Designing a nanobody against a Rhodobacterales arginine transporter

The target is an arginine transporter from Rhodobacterales: MRAAILGLSLTLMLGGVAPAQADAIKRACIDSGRTGANYALCGCIQSVANQTLSRSEQRKAASFFAEPHRAQEVRQSDRASDERFWTRYRQFGAVAQNACS

The starting nanobody, numbered sequentially like the target, is: QVQLVESGGGLVQPGGSLRLSCVASGFNDIFYFFQAAGWFRQAPGKEREGLSRITLGYDGGTSYSDSVKGRFTISRDNAKNTVYLQMNSLKPEDTAVYYCARGFLQRGSGVSYEYWGQGTQVTVSS

Structure prediction before any mutation:
């Protein structure tokens, strides 16, 4: 009944998604299982991402850790948005390699 | 420190084979999905020539110059941070200093090579 039900809706409204999205690169980096991934390195990479990529670009870049074939697809795409993303993504990667190595 | 170190060069007779190795240090494998490696060579008095390229990401896509296609094979072992060049059917004109390089993938098939090894001499002579 009640409505109370509505309290359920309230719980959904808390939507604790924001924090996870804020560190998308760091989370994906740590979860990648790669030999070199650790909190310090992945944190450094996230800091570079914050300076070089928008939030939506960070989510797209984060997906490449789990689905690396998508990076190849984007790199080879003729779509203007993919071309712009790859330019920024490459810049992000170069800065991260130099700053976080 | 970022370093690339080639090994495996030397003197070999025409028709022979050599396998070059390029060990990378200071690179972390989490960056590999936007990186590529390449092999280059330079003979005295000549321009540096690109020979082969391999992407370090998922599919490991390769390409070769016409001068070496069919004779040379690039490969990688990401767990060892190493890239290889298998050189078969060597000819005197393959004599050169061979360099490995690493860089960042551009659109399409381009690579911006920013890190270079010191080089290893390959001499093909009777």
């Amino acid at each position: 009944m009640r409505a109370a039900i509505l309290g359920l809706s309230l719980t959904l409204m808390l939507g604790g998604v924001a924090p996870a999205q804020a560190d998308a690169i760091k989370r994906a980096c740590i979860d990648s299982g790669r030999t070199g991934a650790n909190y310090a390195l992945c944190g450094c990479i996230q800091s570079v991402a914050n300076q070089t990529l928008s939030r939506s670009e960070q989510r797209k870049a984060a997906s490449f850790f789990a689905e690396p074939h998508r990076a190849q697809e984007v790199r080879q795409s003729d779509r203007a948005s993919d071309e712009r993303f790859w330019t920024r993504y490459r810049q992000f990667g170069a800065v991260a390699q130099n700053a976080c190595s | 420190q970022v370093q690339l170190v080639e090994s495996g060069g030397g003197l070999v007779q025409p028709g022979g084979s050599l396998r070059l190795s390029c060990v990378a240090s200071g690179f972390n494998d989490i960056f590999y999905f936007f990186q590529a490696a390449g092999w280059f060579r330079q003979a005295p008095g000549k321009e540096r020539e690109g020979l082969s390229r391999i992407t370090l990401g998922y599919d490991g896509g390769t390409s070769y110059s016409d001068s070496v296609k069919g004779r040379f094979t690039i490969s990688r072992d990401n767990a060892k941070n190493t890239v290889y060049l298998q050189m078969n059917s060597l000819k005197p004109e393959d004599t050169a200093v061979y360099y490995c390089a690493r860089g960042f993938l551009q659109r399409g098939s381009g690579v911006s090579y920013e890190y270079w090894g010191q080089g290893t001499q390959v001499t093909v002579s009777s």

Every structure and every verdict on binding here comes from computation, not measurement.

Say we engineer G26S and Y115N into the binder. Is the prediction a gain, a loss, or no real change in binding? A loss. The mutations replace a flexible glycine in CDR1 and an aromatic ring in CDR3 with small polar residues. Neither the starting design nor this variant can be placed reliably on the target, so contacts cannot explain the result. The starting design remains the running best.

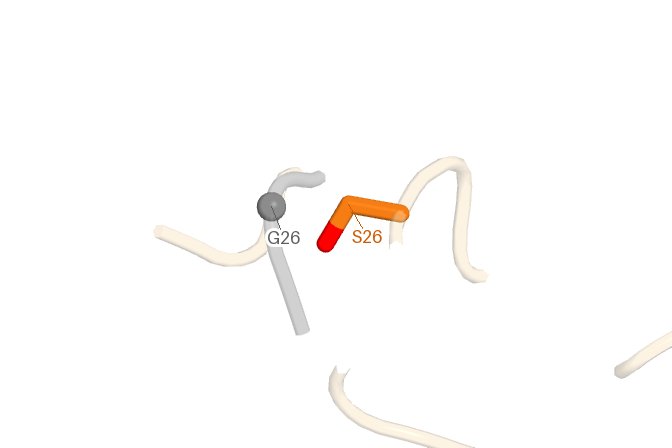
G26S, with no target residue near enough to draw; close-ups show the old side chain in gray, the new one in orange and target residues in blue. In every panel, a dashed line is a polar contact in that particular model; some don't hold up in repeat predictions, and the text doesn't count them.

If we swap in the N28Q and L105K variant, is the binder expected to hold onto the target any differently? Yes, it is predicted to lose hold. The CDR1 amide grows by one carbon, and a hydrophobic CDR3 leucine becomes a charged lysine. The binding mode is still uncertain, and neither mutation is kept.

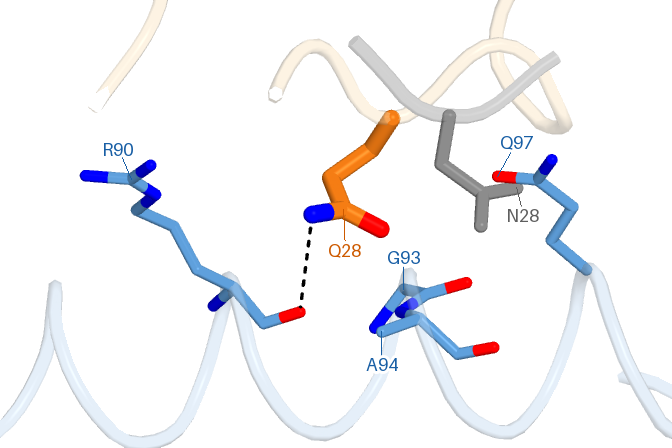
N28Q, with the old binder laid onto the new pose, near target Arg90, Gly93, Ala94 and Gln97.

Before I put F31M, F33V, L105Y and S109G on the order sheet, tell me: do they hurt predicted binding? Yes, it suffers. CDR1 gives up two aromatic rings, while CDR3 gains a ring and a glycine. Lost hydrophobic bulk in CDR1 could matter, but without a trustworthy pose that is only a guess. The variant is dropped.

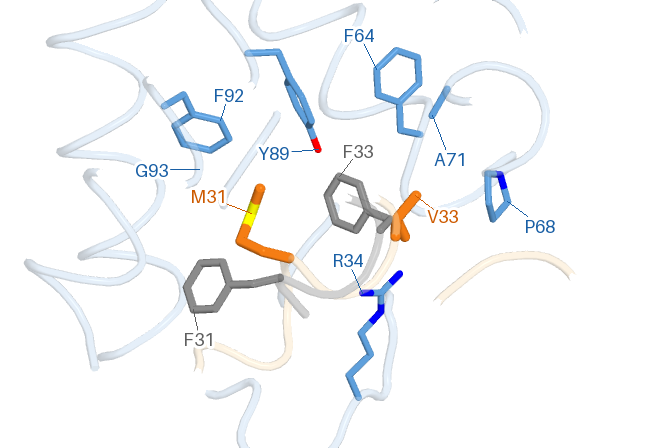
F31M and F33V with target Arg34, Phe64, Pro68, Ala71, Tyr89, Phe92 and Gly93.

Weaker or stronger in the model: the binder with F27Y and S112G? Neither. This variant does settle into a pose, with Tyr27 in CDR1 lying against target Gln97 and Gly112 in CDR3 making no lasting contact. That brings no clear advantage, so the starting design stays.

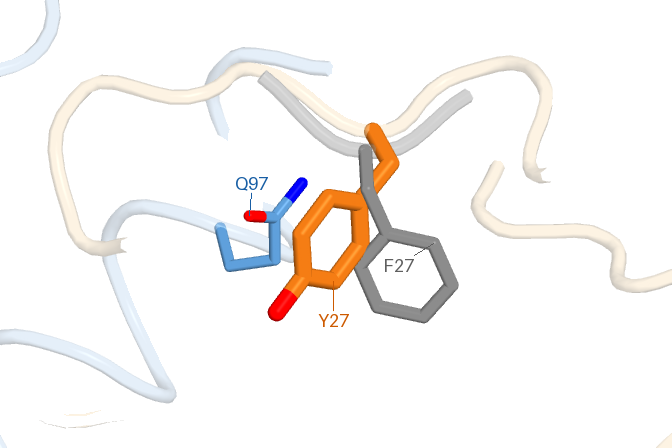
F27Y beside target Gln97.

Suppose we build N28T and F104H into the binder. Does computed binding gain, lose or stay level? It loses. CDR1 trades an amide for a branched alcohol, and CDR3 trades a phenyl ring for a more polar imidazole. No dependable structure shows which matters, and both are discarded.

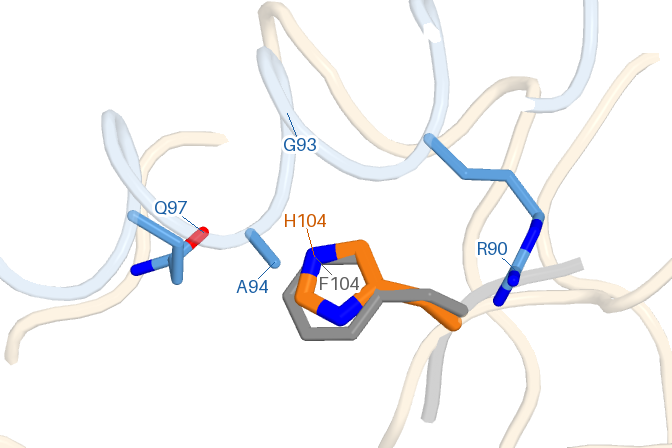
F104H with target Arg90, Gly93, Ala94 and Gln97.

With D59S and L105W swapped in, does the modelled binder grip any differently? Yes, its predicted grip weakens. CDR2 sheds a negative charge and CDR3 takes on a bulky indole. The placement on the target stays unresolved, leaving the cause unknown and the running best unchanged.

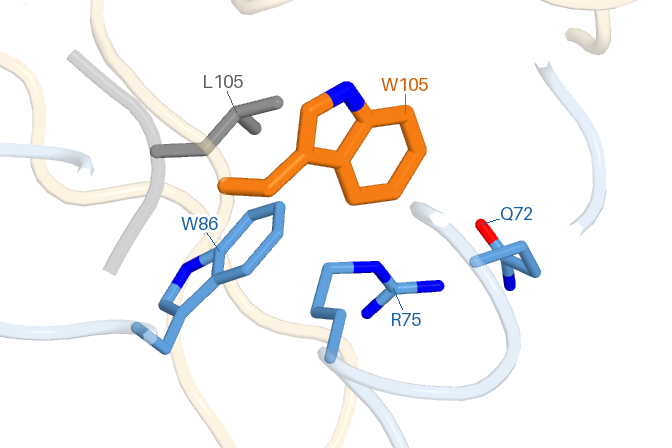
L105W with target Gln72, Arg75 and Trp86.

Before F31N and G108W go on the order sheet, should we expect them to hurt binding? Yes, predicted binding suffers. A hydrophobic ring in CDR1 becomes a small amide, and a CDR3 glycine becomes the largest residue of all. Either could reshape its loop, but the pose is too uncertain to tell. Neither is kept.

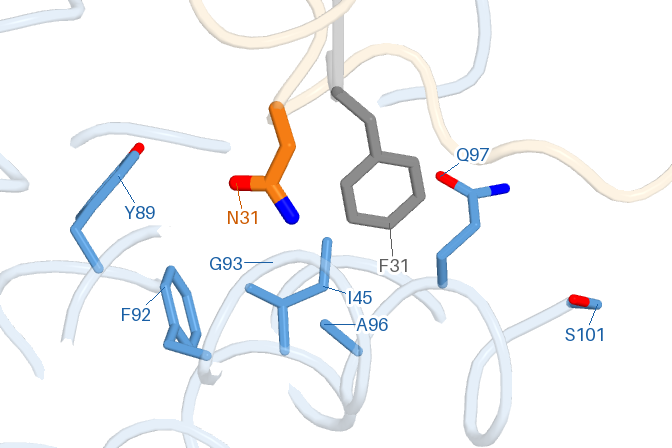
F31N with target residues including Ile45, Tyr89, Phe92 and Ala96.

Is the binder with F33W and F34M predicted to be weaker or stronger? Much stronger. It now has a well-defined pose, with both CDR1 mutations in the interface. Trp33 nestles among target Arg34, Phe64, Phe65, Pro68 and Ala71 and hydrogen bonds to Tyr89. Met34 lies against target Trp86, Tyr89, Arg90 and Gly93.

Tryptophan offers a broader ring than phenylalanine and an NH donor, while flexible methionine can mould itself to a helix surface. Both plausibly help, though their contributions cannot be separated. This variant becomes the running best.

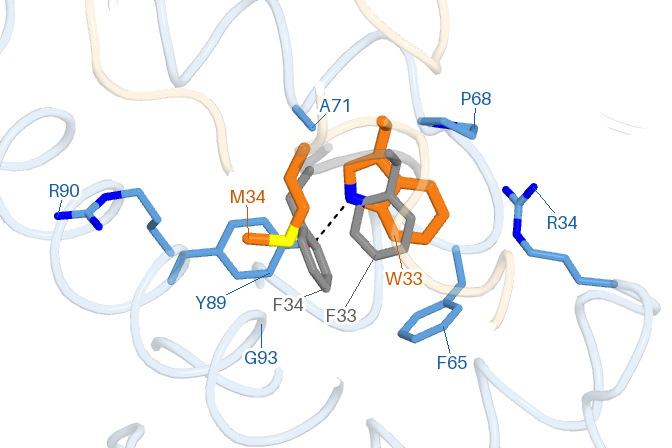
F33W and F34M with target Arg34, Phe65, Pro68, Ala71, Tyr89, Arg90 and Gly93.

Say we engineer W33L and L105P into this binder. Gain, loss, or no real change in predicted binding? A large loss. The defined pose disappears. Leucine has neither the broad face of binder Trp33 nor a side-chain donor for target Tyr89. In CDR3, Leu105 rests on target Arg75 and hydrogen bonds through its backbone to Trp86, an arrangement that proline, rigid and lacking a backbone NH, could disrupt. Both mutations are rejected.

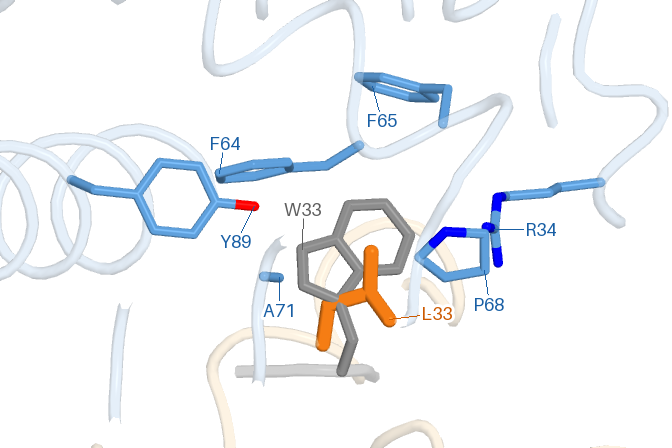
W33L with target Arg34, Phe64, Phe65, Pro68, Ala71 and Tyr89.

If we swap in G26N and F31I, does the predicted hold change? Yes, it becomes far weaker. In CDR1, Asn26 keeps the glycine's backbone hydrogen bond to target Ser101 and adds one to Gln97. But where binder Phe31 reaches target Ile45, Phe65, Phe92 and Ala96, Ile31 meets only Gly93, and binder Met34 loses target Arg90. This hydrophobic pocket seems to need the reach of a ring. The running best stands.

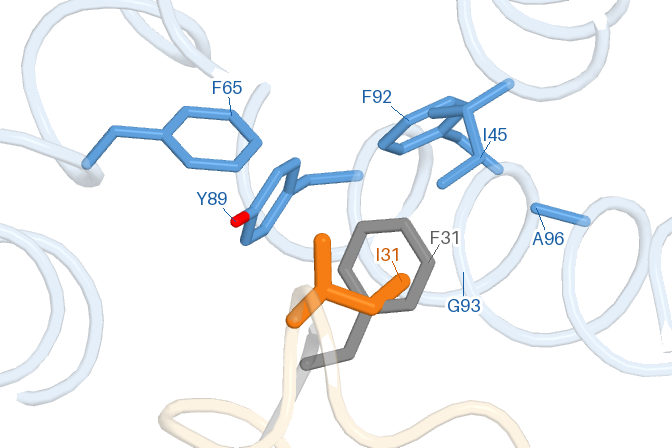
F31I with target Ile45, Phe65, Tyr89, Phe92, Gly93 and Ala96.

Before I order N28T, D29S, G61A and R107K, tell me: do they hurt modelled binding? No, they actually help it. In CDR3, Arg107 forms a salt bridge with target Glu83, leans on Trp86 and hydrogen bonds to the Ser77 backbone. Lys107 gives up the latter two but pairs with both Asp78 and Glu83, which may suit this acidic patch better.

Binder Thr28 still bonds to target Gln97, now through its backbone, while Ser29 in CDR1 and Ala61 in CDR2 make no persistent contact. Elsewhere, binder Tyr32 gains a hydrogen bond to target Arg34, and binder Ile30 loses some hydrophobic packing. No single mutation can be credited, and all four enter the running best.

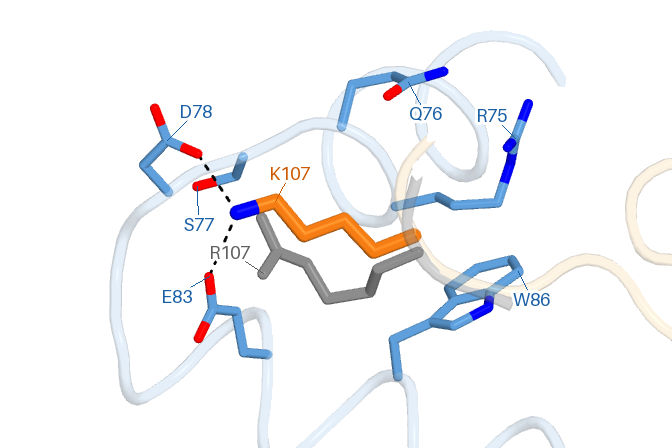
R107K with target Arg75, Gln76, Ser77, Asp78, Glu83 and Trp86.

Weaker or stronger, by prediction: the binder with G108T and S112D? Weaker. In CDR3, the Gly108 backbone hydrogen bonds to target Arg75 and Gln76. Thr108 loses both bonds, perhaps because a branched residue cannot make the same turn. Binder Asp112 turns a glancing contact with target Arg90 into a salt bridge, and binder Phe27 gains packing, but other CDR1 contacts slip away. The variant is set aside.

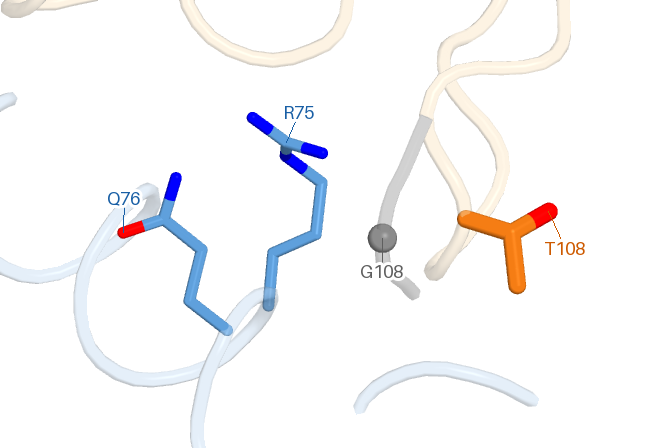
G108T beside target Arg75 and Gln76.

Say we introduce I30V, F31Y, L105F and G108E. Does the model give a gain, a loss, or no real change? A large loss. Binder Tyr31 bonds to the backbone of target Gln97 but leaves Phe65 and Phe92, suggesting that its hydroxyl draws the ring out of the pocket. Binder Glu108 loses the glycine's backbone bonds, as threonine does. Binder Val30 trades target Arg34 for Ile45 and Phe65, and binder Phe105 keeps the leucine's contacts. Positions 31 and 108 are the likelier causes, and nothing is carried forward.

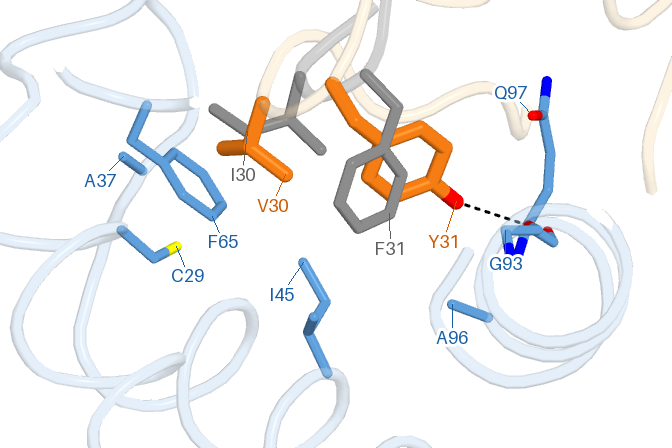
F31Y and I30V with target Cys29, Ala37, Ile45, Phe65, Gly93, Ala96 and Gln97.

Would the I30E and Y32Q variant hold onto the target any differently? Yes, its computed hold is far poorer. Binder Glu30 gains a salt bridge with target Arg34, but its charge sits beside Cys29, Ile45 and Phe65, where shedding water is probably costly. Binder Gln32 loses the tyrosine's packing and hydrogen bond with target Arg34. Nearby, binder Phe31 and Trp33 both lose target Phe65. The running best is unchanged.

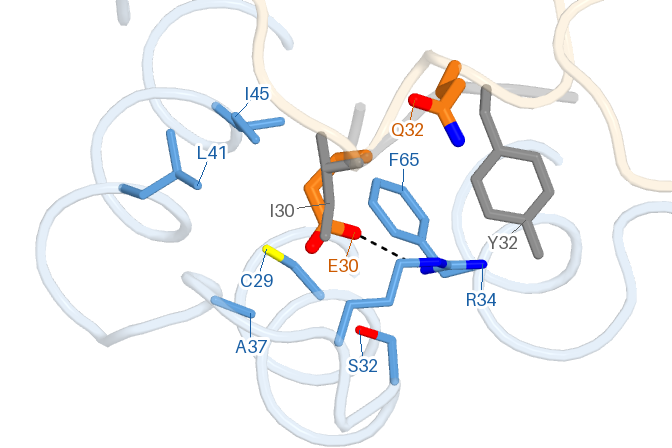
I30E and Y32Q with target residues including Cys29, Arg34, Leu41, Ile45 and Phe65.

Before I put T28V, Y32V, L105V and Y115V on the order sheet, do they hurt predicted binding? Yes, badly. Binder Val28 loses the backbone bond to target Gln97, and Val32 only grazes target Arg34. In CDR3, Tyr115 lies against target Gln97 and hydrogen bonds to Asn98, whereas Val115 hardly reaches Gln97. Binder Val105 preserves the leucine's contacts. Valine may be too short to replace either tyrosine, though the four effects are entangled. All are dropped.

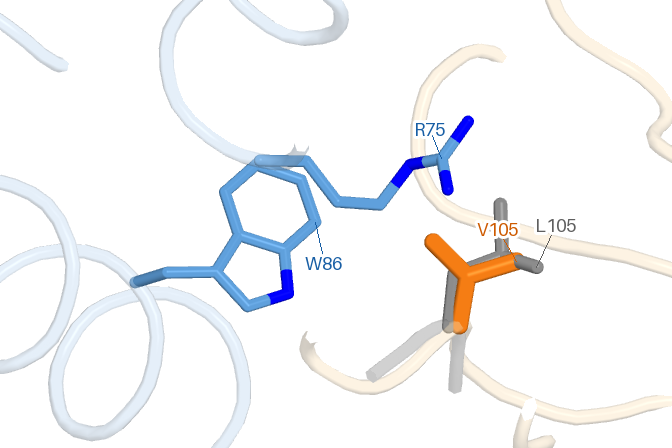
L105V beside target Arg75 and Trp86.

Is modelled binding weaker or stronger with W33Y and Y115H? Weaker. Binder Tyr33 keeps much of the tryptophan's site, including the hydrogen bond to target Tyr89, and adds a backbone bond to Gln72. However, both it and binder Phe31 lose target Phe65. Binder His115 merely brushes target Gln97 and Asn98, without the hydrogen bond. The smaller rings appear to fill their sites less well, and neither is kept.

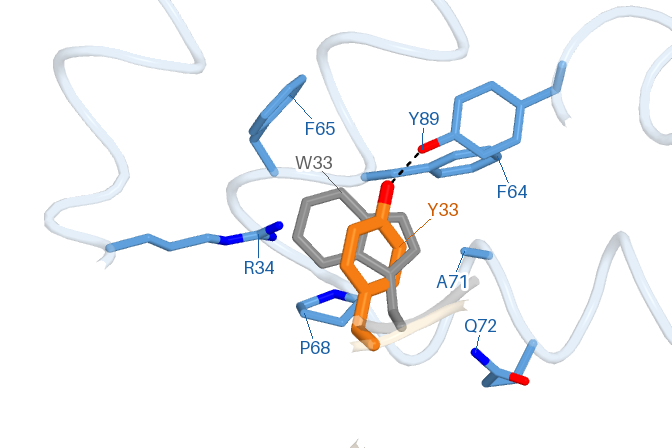
W33Y with target Arg34, Phe64, Phe65, Pro68, Ala71, Gln72 and Tyr89.

Say we engineer Q35N and Y58D into the binder. Gain, loss, or no real change in computed binding? A gain. The mutated residues' own contacts do not explain it: Asn35 in CDR1 skims target Gln97 as glutamine does, and Asp58 in CDR2 gives up a faint contact with target Pro68. The benefit may be indirect. Binder Trp33 gains a backbone bond to target Gln72 as binder Asp59 loses its bond there, and binder Lys107 settles against target Gln76. Both mutations join the running best.

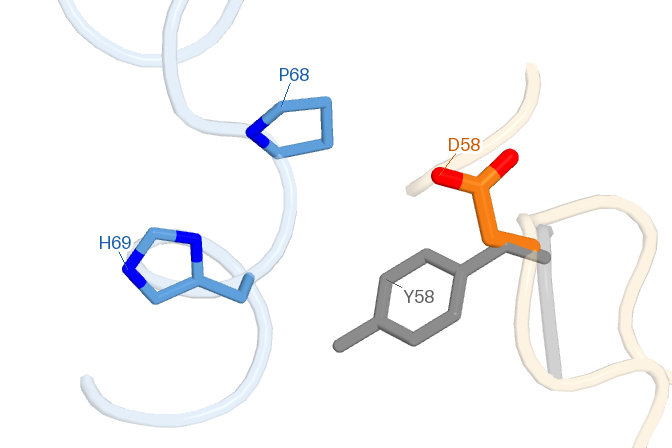
Y58D near target Pro68 and His69.

If we swap in M34W and F104S, is the binder predicted to hold on any differently? Yes, it loses much of its hold. Binder Trp34 shifts from target Arg90 and Gly93 toward Phe64 and Ala71, possibly crowding binder Trp33, which loses Ala71. In CDR3, Phe104 covers target Arg90, Gly93, Ala94 and Gln97, where the small glycine and alanine leave room for a flat ring. Binder Ser104 scarcely reaches that surface. Either mutation could be responsible, and both are rejected.

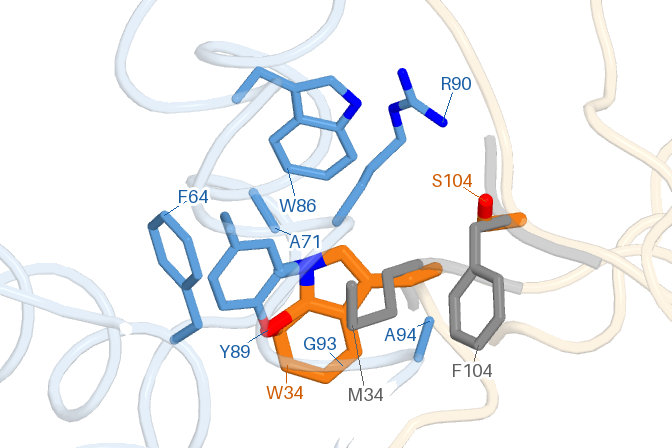
M34W and F104S with target Phe64, Ala71, Trp86, Tyr89, Arg90, Gly93 and Ala94.

Before I order F27Q and W33D, tell me: are they expected to hurt binding? Yes, predicted binding suffers greatly. Binder Gln27 rests on target Gln97 just as phenylalanine does. Binder Asp33 retains the hydrogen bonds to target Gln72 and Tyr89 but loses Arg34, Phe64, Phe65 and Pro68, and binder Phe31 also loses Phe65. Hydrogen bonds alone seem unable to replace a large ring in this mostly nonpolar site. The running best stays.

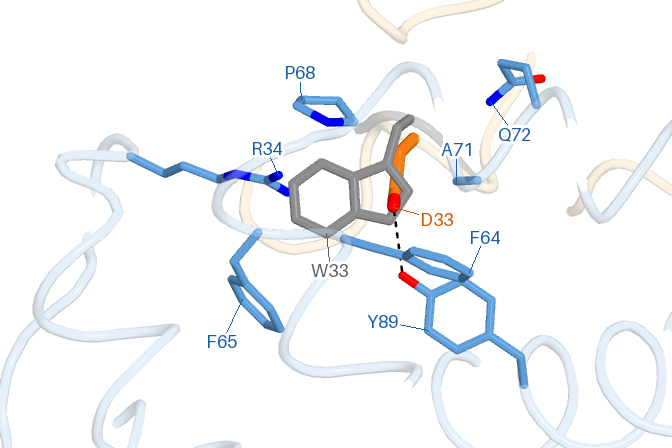
W33D with target Arg34, Phe64, Phe65, Pro68, Ala71, Gln72 and Tyr89.

The best design overall carries N28T, D29S, F33W, F34M, Q35N, Y58D, G61A and R107K. It has a confidently modelled interface and is predicted to bind far better than the start.

Its sequence is: QVQLVESGGGLVQPGGSLRLSCVASGFTSIFYWMNAAGWFRQAPGKEREGLSRITLGDDGATSYSDSVKGRFTISRDNAKNTVYLQMNSLKPEDTAVYYCARGFLQKGSGVSYEYWGQGTQVTVSS

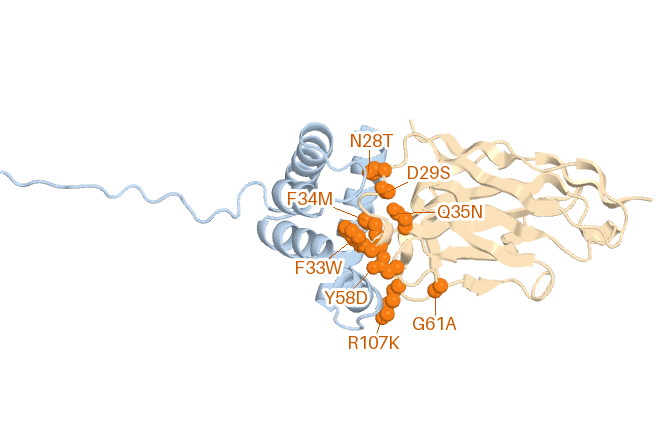
The whole final complex, with the target in pale blue, the binder in pale orange and the side chains that differ from the start as orange spheres.

For this target, the predictions favor a hydrophobic CDR1 core. Binder Ile30 lies against target Leu41, Ile45 and Phe65, and binder Phe31 puts a nonpolar ring among target Ile45, Phe65, Phe92 and Ala96. Position 33 suits a large aromatic that both reaches target Phe65 and hydrogen bonds to Tyr89, with a flexible methionine beside it at 34. Backbone bonds from binder Gly26 and Thr28 to target Ser101 and Gln97 line the edge.

In CDR3, the predictions favor phenylalanine at 104 over the helix around target Gly93, lysine at 107 between target Asp78 and Glu83, and tyrosine at 115 against target Gln97 and Asn98. Binder positions 105, 106 and 108 bond through their backbones to target Trp86, Arg75 and Gln76, and glycine appears to suit 108.

They disfavor charged or smaller side chains in the CDR1 core, a hydroxyl at 31, extra bulk at 34 or 108, proline at 105, and shrinking the rings at 32, 104 or 115. Every variant that parts binder Phe31 from target Phe65 fares worse, and new salt bridges do not rescue variants that lose core packing or the bonds at 108. Because the mutations all come in groups, each of these preferences is an inference.